A histidine on a strand of the target, the probable cobalt-precorrin-6B C(15)-methyltransferase (decarboxylating) of Methanosarcina mazei, stands out in a site made largely of hydrophobic residues. The binder facing it is a 64-residue minibinder with two helices. Every structure here is computed, and every statement about binding is drawn from those models rather than from measurement.

Target sequence: MSEIVSVSGGPTKPEIIAVSLSKLGLKDGDRFADVGCGTGSVSIEAARIARNLTIYAIDARKEALLATETNFKNFGIENARILAGEASDILGSEKTIDSIDCAFVGGTKNIGSILAKLVEKKARSIVVNAVRIETVVRTIEAMKSLDIFDEVIHVAVSRSFPIAGETMFKPENPVYIVVGKKQS

Starting binder sequence: SRSEKLIKFLILREEQEESQRENFEQVKASDDSKEWRRLNREGQKTDRKKQKIIRDYQRKHLDN

Predicted complex (target, then binder):
């Protein structure tokens, strides 16, 4: 089994991916955007739970794009495009992206513009991972202004860690998962 | 305003989470099992106090 190639900050933790994908509600054949894709770990897991995805993995950082490319190859991810640039620019200018069904957003620079573009692309479900309070609040406000705000979930994980022969729990950095859904 | 109350709630939660991380690092750095256990107990007590403050704030300002 190939290991995930890491970037600075490391891949999204498995528990955060699991909750995020659960809320996203991917379906077979979806056009899926992984915005701020980092290592590509979210896309890899998305491909495990939904068949025949069309994946758009977007990141502005060269290290992230290289890691994602390597990881997609190692995990056999097909039908994916790795796109270099700021996500709102890519979503606005890339002619081959007609629509997006679901989006995961891990990179929250320009979150308002990113969300607006995803709504323009007819996304039915959007999940944003945010760690900073300003980002959480801005994301909620942007989703409300676009009439897509559904809920926000605070996920705090503590992982076992041995200290002095005892099993202790190391608290990991919590993540806010902000969920946007297209109104029926 | 609702946004100001949400921000304050999130700040209180962030302070609790920072306290948890700081306590973990202190426990991890301990070489003495009595000190280790004392720090862990004090951290749990502090955490419960902060959690009560957060829940009280939520109930008073954000629920209904």
């Amino acid at each position: 089994m190939s290991e995930i190639v890491s970037v600075s900050g490391g891949p999204t933790k498995p528990e955060i991916i699991a909750v995020s994908l659960s809320k996203l509600g991917l379906k077979d054949g979806d056009r899926f955007a992984d915005v701020g894709c980092g290592t590509g770990s979210v896309s890899i897991e998305a491909a495990r739970i939904a068949r025949n995805l069309t994946i758009y993995a977007i990141d502005a950082r060269k290290e992230a794009l290289l890691a994602t490319e390597t990881n997609f190859k190692n995990f056999g991810i097909e039908n994916a495009r790795i796109l270099a640039g700021e996500a709102s620019d890519i979503l606005g200018s890339e002619k081959t992206i007609d629509s997006i069904d679901c989006a995961f957003v891990g990179g929250t620079k320009n979150i308002g513009s990113i969300l607006a573009k995803l709504v323009e692309k007819k996304a039915r479900s959007i999940v944003v991972n945010a760690v900073r309070i300003e980002t959480v609040v801005r994301t909620i406000e942007a989703m409300k202004s676009l009439d897509i705000f559904d809920e926000v979930i605070h996920v705090a994980v503590s992982r076992s860690f041995p200290i002095a022969g005892e099993t202790m729990f190391k608290p990991e950095n919590p993540v806010y998962i902000v969920v946007g859904k297209k109104q029926s | 305003s609702r946004s100001e109350k949400l921000i304050k709630f999130l700040i209180l939660r962030e302070e609790q989470e920072e306290s948890q991380r700081e306590n973990f690092e202190q426990v991890k750095a301990s070489d003495d099992s009595k000190e280790w256990r004392r720090l862990n107990r004090e951290g749990q007590k502090t955490d419960r106090k902060k959690q009560k403050i957060i829940r009280d704030y939520q109930r008073k300002h954000l629920d209904n």

On the binder's first helix, Ser3, Ile7, Leu10 and Glu14 meet a patch formed by target Ile133, Val137, Glu141 and Tyr176. Binder Arg13 and Glu17 reach the histidine, His154, and binder Phe24 lies against target Phe161, Ile163, Phe169, Lys170 and Pro171. The second helix covers target Ile163, Glu166 and Met168. Each step makes substitutions in the baseline, the best binder so far, and is compared with it.

Step 1, p.Trp36Lys, replaces a second-helix tryptophan that rests on target Ile163, Glu166 and Met168. Predicted affinity is about the same, and the baseline stays. The lysine touches target Ile163 and Ala164, while binder Phe24 and Val27 take up contact with Met168 and binder Arg37 loses its salt bridge to Glu166. Neighbouring side chains may be compensating for the missing ring.

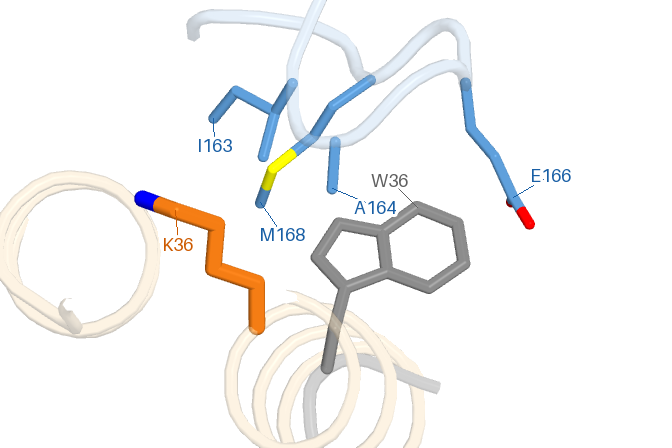
The p.Trp36Lys substitution is shown with the old side chain in gray, the new one in orange, and target Ile163, Ala164, Glu166 and Met168 in blue. Here and below, any dashes link polar atoms that lie close in one sampled model; the text follows the consensus of the predictions, so the two can differ.

Step 2 pairs p.Arg13Leu, at the arginine lying against target His154, with p.Arg59Lys, at a second-helix position with no stable target contact. The variant comes out behind in the prediction and is set aside. The model cannot place it reliably, so its contacts are unknown. Position 13 is the likelier cause because it is in the interface, although the substitutions are not separated.

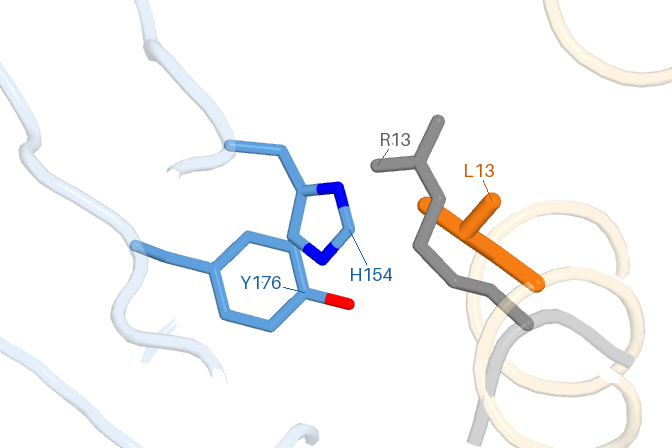
Binder p.Arg13Leu appears beside target His154 and Tyr176.

Step 3 combines p.Ile11Leu, p.Arg13Val and p.Glu14Met on the first helix. In the baseline, Ile11 grazes target Ile133, Glu14 rests against it, and Arg13 contacts target His154. The combination is predicted to weaken binding and is dropped. No dependable bound arrangement emerges. Exchanging two charged side chains for nonpolar ones may suit this partly polar surface poorly, but no single substitution can be blamed.

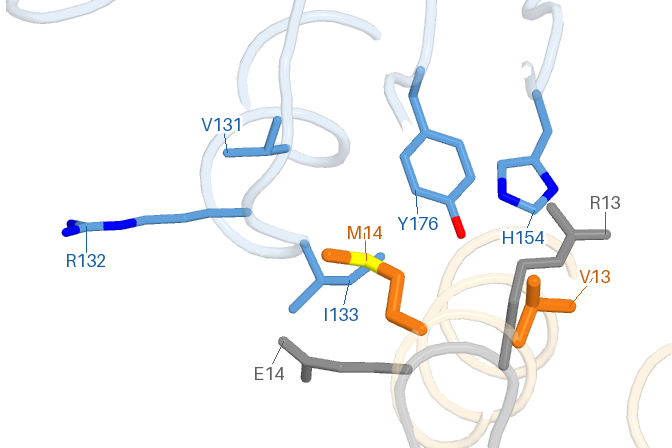
The p.Glu14Met and p.Arg13Val substitutions are drawn with target Val131, Arg132, Ile133, His154 and Tyr176.

Step 4, p.Glu17Phe, changes a first-helix glutamate that hydrogen-bonds to target His154 and touches Pro174. It comes out slightly ahead in the prediction and becomes the baseline. The phenylalanine spreads across target Pro171, Glu172, Asn173 and Pro174, and binder Leu10 gains contact with target Val136. Aromatic rings pack well against prolines, which plausibly repays the lost hydrogen bond.

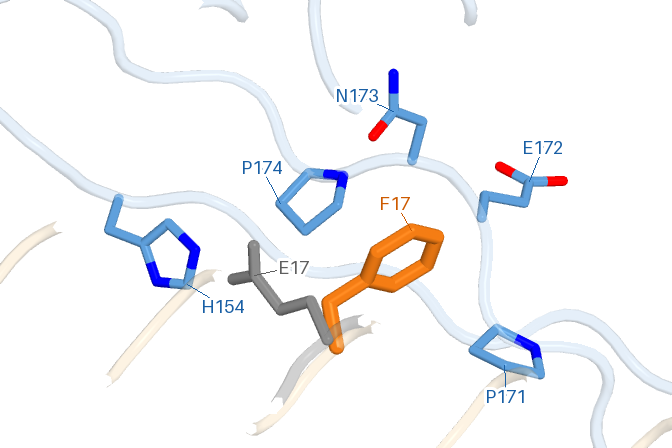
Target His154, Pro171, Glu172, Asn173 and Pro174 are shown around p.Glu17Phe.

Step 5 introduces p.Ser3Arg, p.Val27Met and p.Trp36Val. On the first helix, Ser3 now only brushes target Glu141, and Val27 scarcely reaches target Ile163 and Met168. On the second, Trp36 lies on target Ala164, Glu166 and Met168. Predicted affinity is much higher, and all three substitutions are carried forward.

Arg3 forms a salt bridge with target Glu141 and leans on Val137, Met27 settles against target Met168, and Val36 contacts target Ile163, Glu166 and Met168. Binder Ile11 also gains packing with target Ile133, as do binder Ser33 and Arg37 with target Glu166. Charge pairing at one end of the interface and a closer hydrophobic fit at the other could both contribute, so the credit belongs to the set.

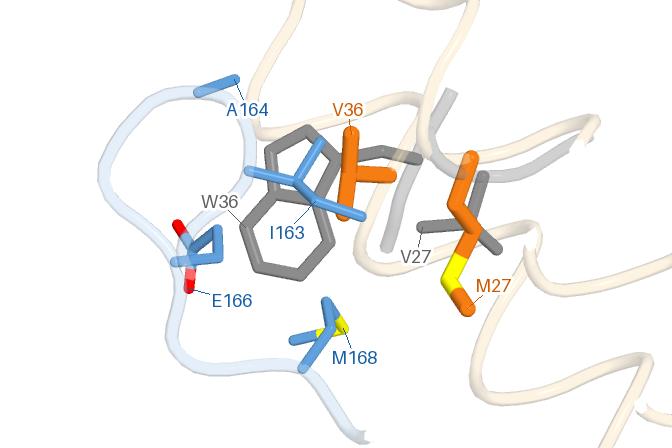
Binder p.Trp36Val and p.Val27Met are shown with target Ile163, Ala164, Glu166 and Met168.

Step 6 applies p.Ile7Ala, p.Arg13Tyr and p.Phe24Tyr to the first helix. Ile7 lightly touches target Ile133 and Val137, Arg13 meets target His154, and Phe24 occupies the patch around target Phe161 and Phe169. By the model, this variant is far less likely to bind, and it is discarded. Its position on the target is uncertain, leaving no contacts to interpret. Burying a hydroxyl at position 24 could be costly, but so could losing the arginine or shortening the isoleucine.

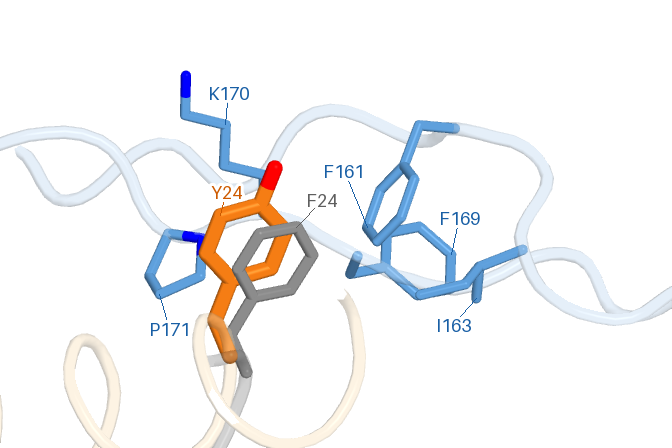
The p.Phe24Tyr substitution appears among target Phe161, Ile163, Phe169, Lys170 and Pro171.

Step 7 makes p.Arg13Gln, next to target His154, and p.Arg21Gln, at a first-helix arginine that just reaches target Pro171. The prediction is essentially unchanged, so the baseline stands. Gln13 packs against and hydrogen-bonds to both His154 and Tyr176 of the target, while Gln21 remains marginal. This suggests that position 13 can do without a positive charge if its side chain is flexible and polar.

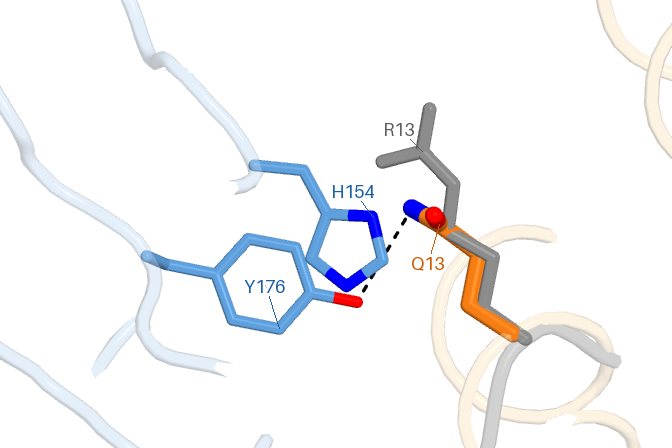
Target His154 and Tyr176 are drawn next to p.Arg13Gln.

Step 8 brings together p.Gln20Met, p.Arg37Asn and p.Asn40Met. Gln20, on the first helix, contacts target Pro171. On the second, Arg37 forms a salt bridge with target Glu166 and Asn40 touches target Met168. The set is expected to hurt binding and is not kept. Both methionines retain their predecessors' partners, but Asn37 offers Glu166 only a hydrogen bond, and binder Ser33 and Val36 lose contact with that glutamate. Binder Arg2 also comes near the like-charged target Lys144. The lost salt bridge is one plausible cause among these changes.

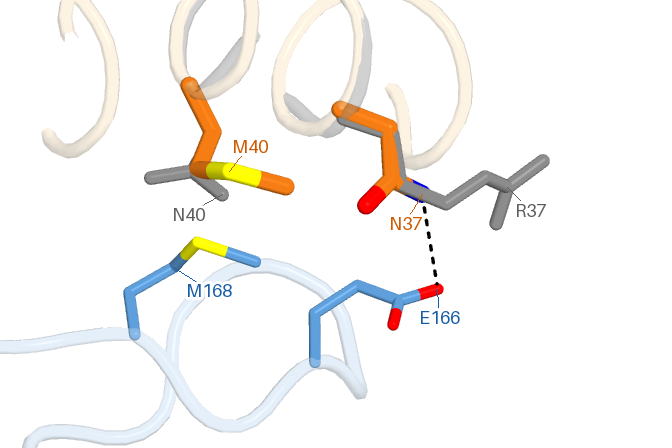
Binder p.Arg37Asn and p.Asn40Met appear with target Glu166 and Met168.

Step 9, p.Phe17His, exchanges the ring that covers target Pro171 through Pro174. Predicted affinity holds roughly level, and the baseline keeps phenylalanine. The histidine still meets both prolines and adds a hydrogen bond to target Asn173, while binder Arg13 gains one to target His154. Either flat ring apparently suits this stretch.

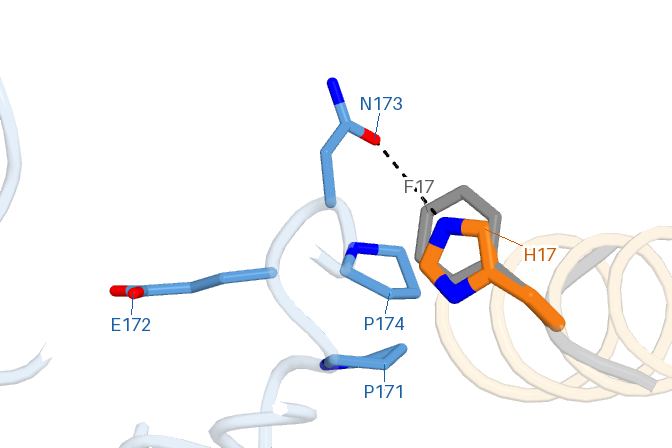
The p.Phe17His substitution is shown against target Pro171, Glu172, Asn173 and Pro174.

Step 10 combines p.Arg13Leu, p.Phe17His and p.Ser33Lys. Arg13 contacts target His154, Phe17 covers the proline stretch, and Ser33, on the second helix, touches target Ala164 and Glu166. The variant falls far behind in the prediction and is rejected. Leu13 hardly reaches target His154 or Tyr176, His17 leaves target Pro171 and hydrogen-bonds to His154, and Lys33 keeps only Ala164. New hydrogen bonds form elsewhere, but binder Leu10, Met27 and Val36 lose contact with target Val136, Met168 and Glu166, respectively. Since p.Phe17His alone is neutral, and leucine at 13 also features in step 2, the leucine is the leading suspect, though the substitutions may interact.

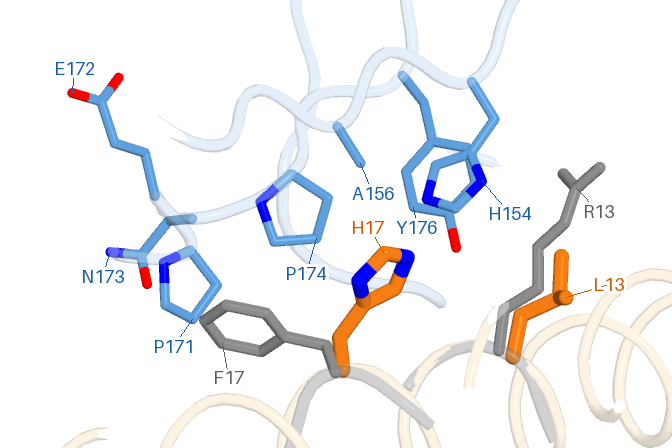
Binder p.Phe17His and p.Arg13Leu are drawn with target His154, Ala156, Pro171 through Pro174, and Tyr176.

Step 11 pairs p.Ser30Met, at a loop serine that skims target Ile163 and Ala164, with p.Arg37Tyr, at the arginine paired with target Glu166. Predicted affinity is lower, and the baseline is retained. Met30 stays peripheral. Tyr37 hydrogen-bonds to Glu166 and lies against it and target Met168, while binder Val36 loses its Glu166 contact. As in step 8, a neutral hydrogen bond may be a poor replacement for the salt bridge, though neither step isolates position 37.

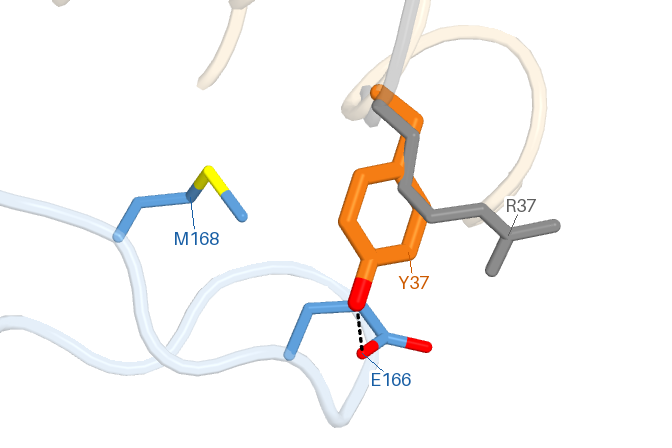
Target Glu166 and Met168 are shown beside p.Arg37Tyr.

Step 12 makes p.Glu14Gln, where the glutamate rests on target Ile133, and p.Ser30Asn, at the loop position near target Ile163 and Ala164. The pair is predicted to strengthen binding slightly and enters the baseline. Gln14 only grazes Ile133, and Asn30 is as peripheral as the serine, so the contacts do not explain the gain.

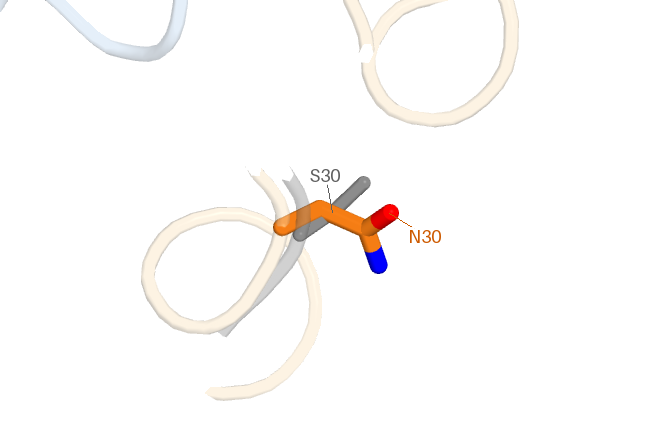
The p.Ser30Asn substitution is shown alone, with no target residue close enough to draw.

Step 13 tests p.Ser33Lys by itself, replacing the serine that touches target Ala164 and Glu166. It is expected neither to help nor to hurt, and the serine stays. The lysine lies against Glu166 without forming a salt bridge, and binder Val36 loses contact with that residue. This tolerance, although on a slightly different baseline, points further toward Leu13 as the main liability in step 10.

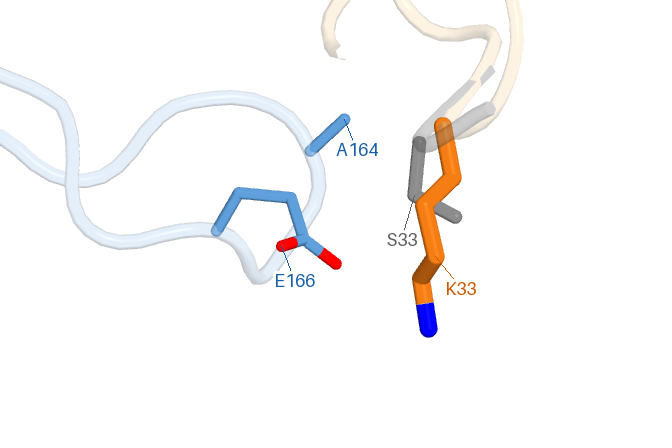
Binder p.Ser33Lys appears with target Ala164 and Glu166.

Step 14, p.Ile11Val, shortens a first-helix side chain in glancing contact with target Ile133. By the model, the variant is about as likely to bind as the baseline, and it is not adopted. The valine sits against Ile133, suggesting that either branched hydrophobic residue serves here.

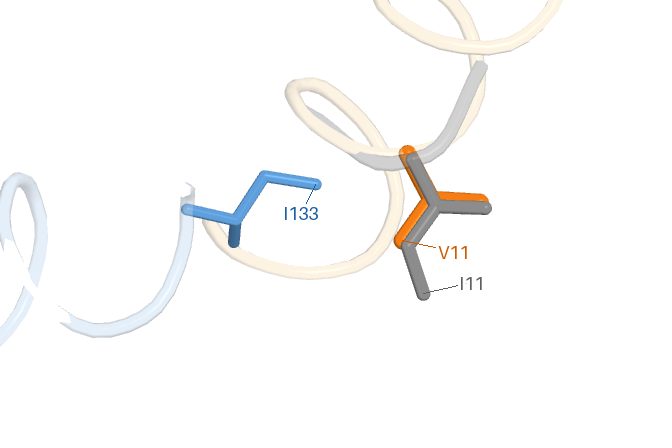
Target Ile133 is drawn beside p.Ile11Val.

The best design overall is the baseline from step 12, carrying p.Ser3Arg, p.Glu14Gln, p.Glu17Phe, p.Val27Met, p.Ser30Asn and p.Trp36Val. It comes out far ahead of the start in the prediction, and its interface is modelled with confidence.

Final binder sequence: SRREKLIKFLILRQEQFESQRENFEQMKANDDSKEVRRLNREGQKTDRKKQKIIRDYQRKHLDN

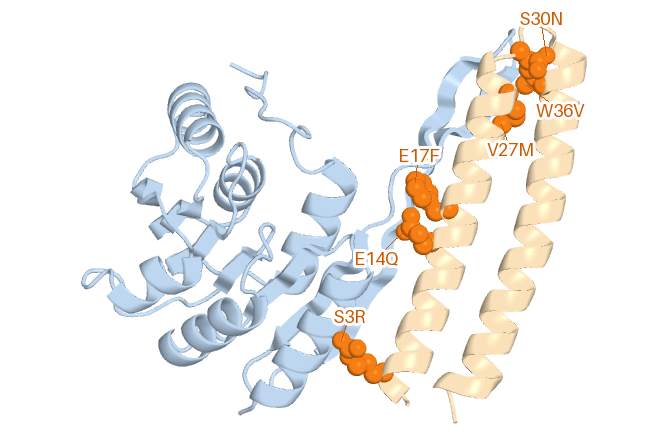
The whole final complex is shown with the target in pale blue, the binder in pale orange, and side chains that differ from the start as orange spheres.

Against this target, the predictions favor hydrophobic packing flanked by arginines that pair with target glutamates. The packing comes from binder Leu10 on target Ile133, Val136 and Tyr176, a phenylalanine or histidine at 17 on target Pro171 and Pro174, and Phe24 on the patch around target Phe161. Binder Met27 and Val36 meet target Met168 and are favored as a group with Arg3, which pairs with target Glu141. Binder Arg37 pairs with target Glu166, and position 13 appears to need a flexible polar side chain, arginine or glutamine, facing target His154 and Tyr176. Binder positions 11, 21 and 33 tolerate valine, glutamine and lysine, respectively. The predictions disfavor designs with leucine, valine or tyrosine at 13, an uncharged residue at 37, or tyrosine at 24 alongside alanine at 7, although each of these cautions rests on variants with more than one substitution.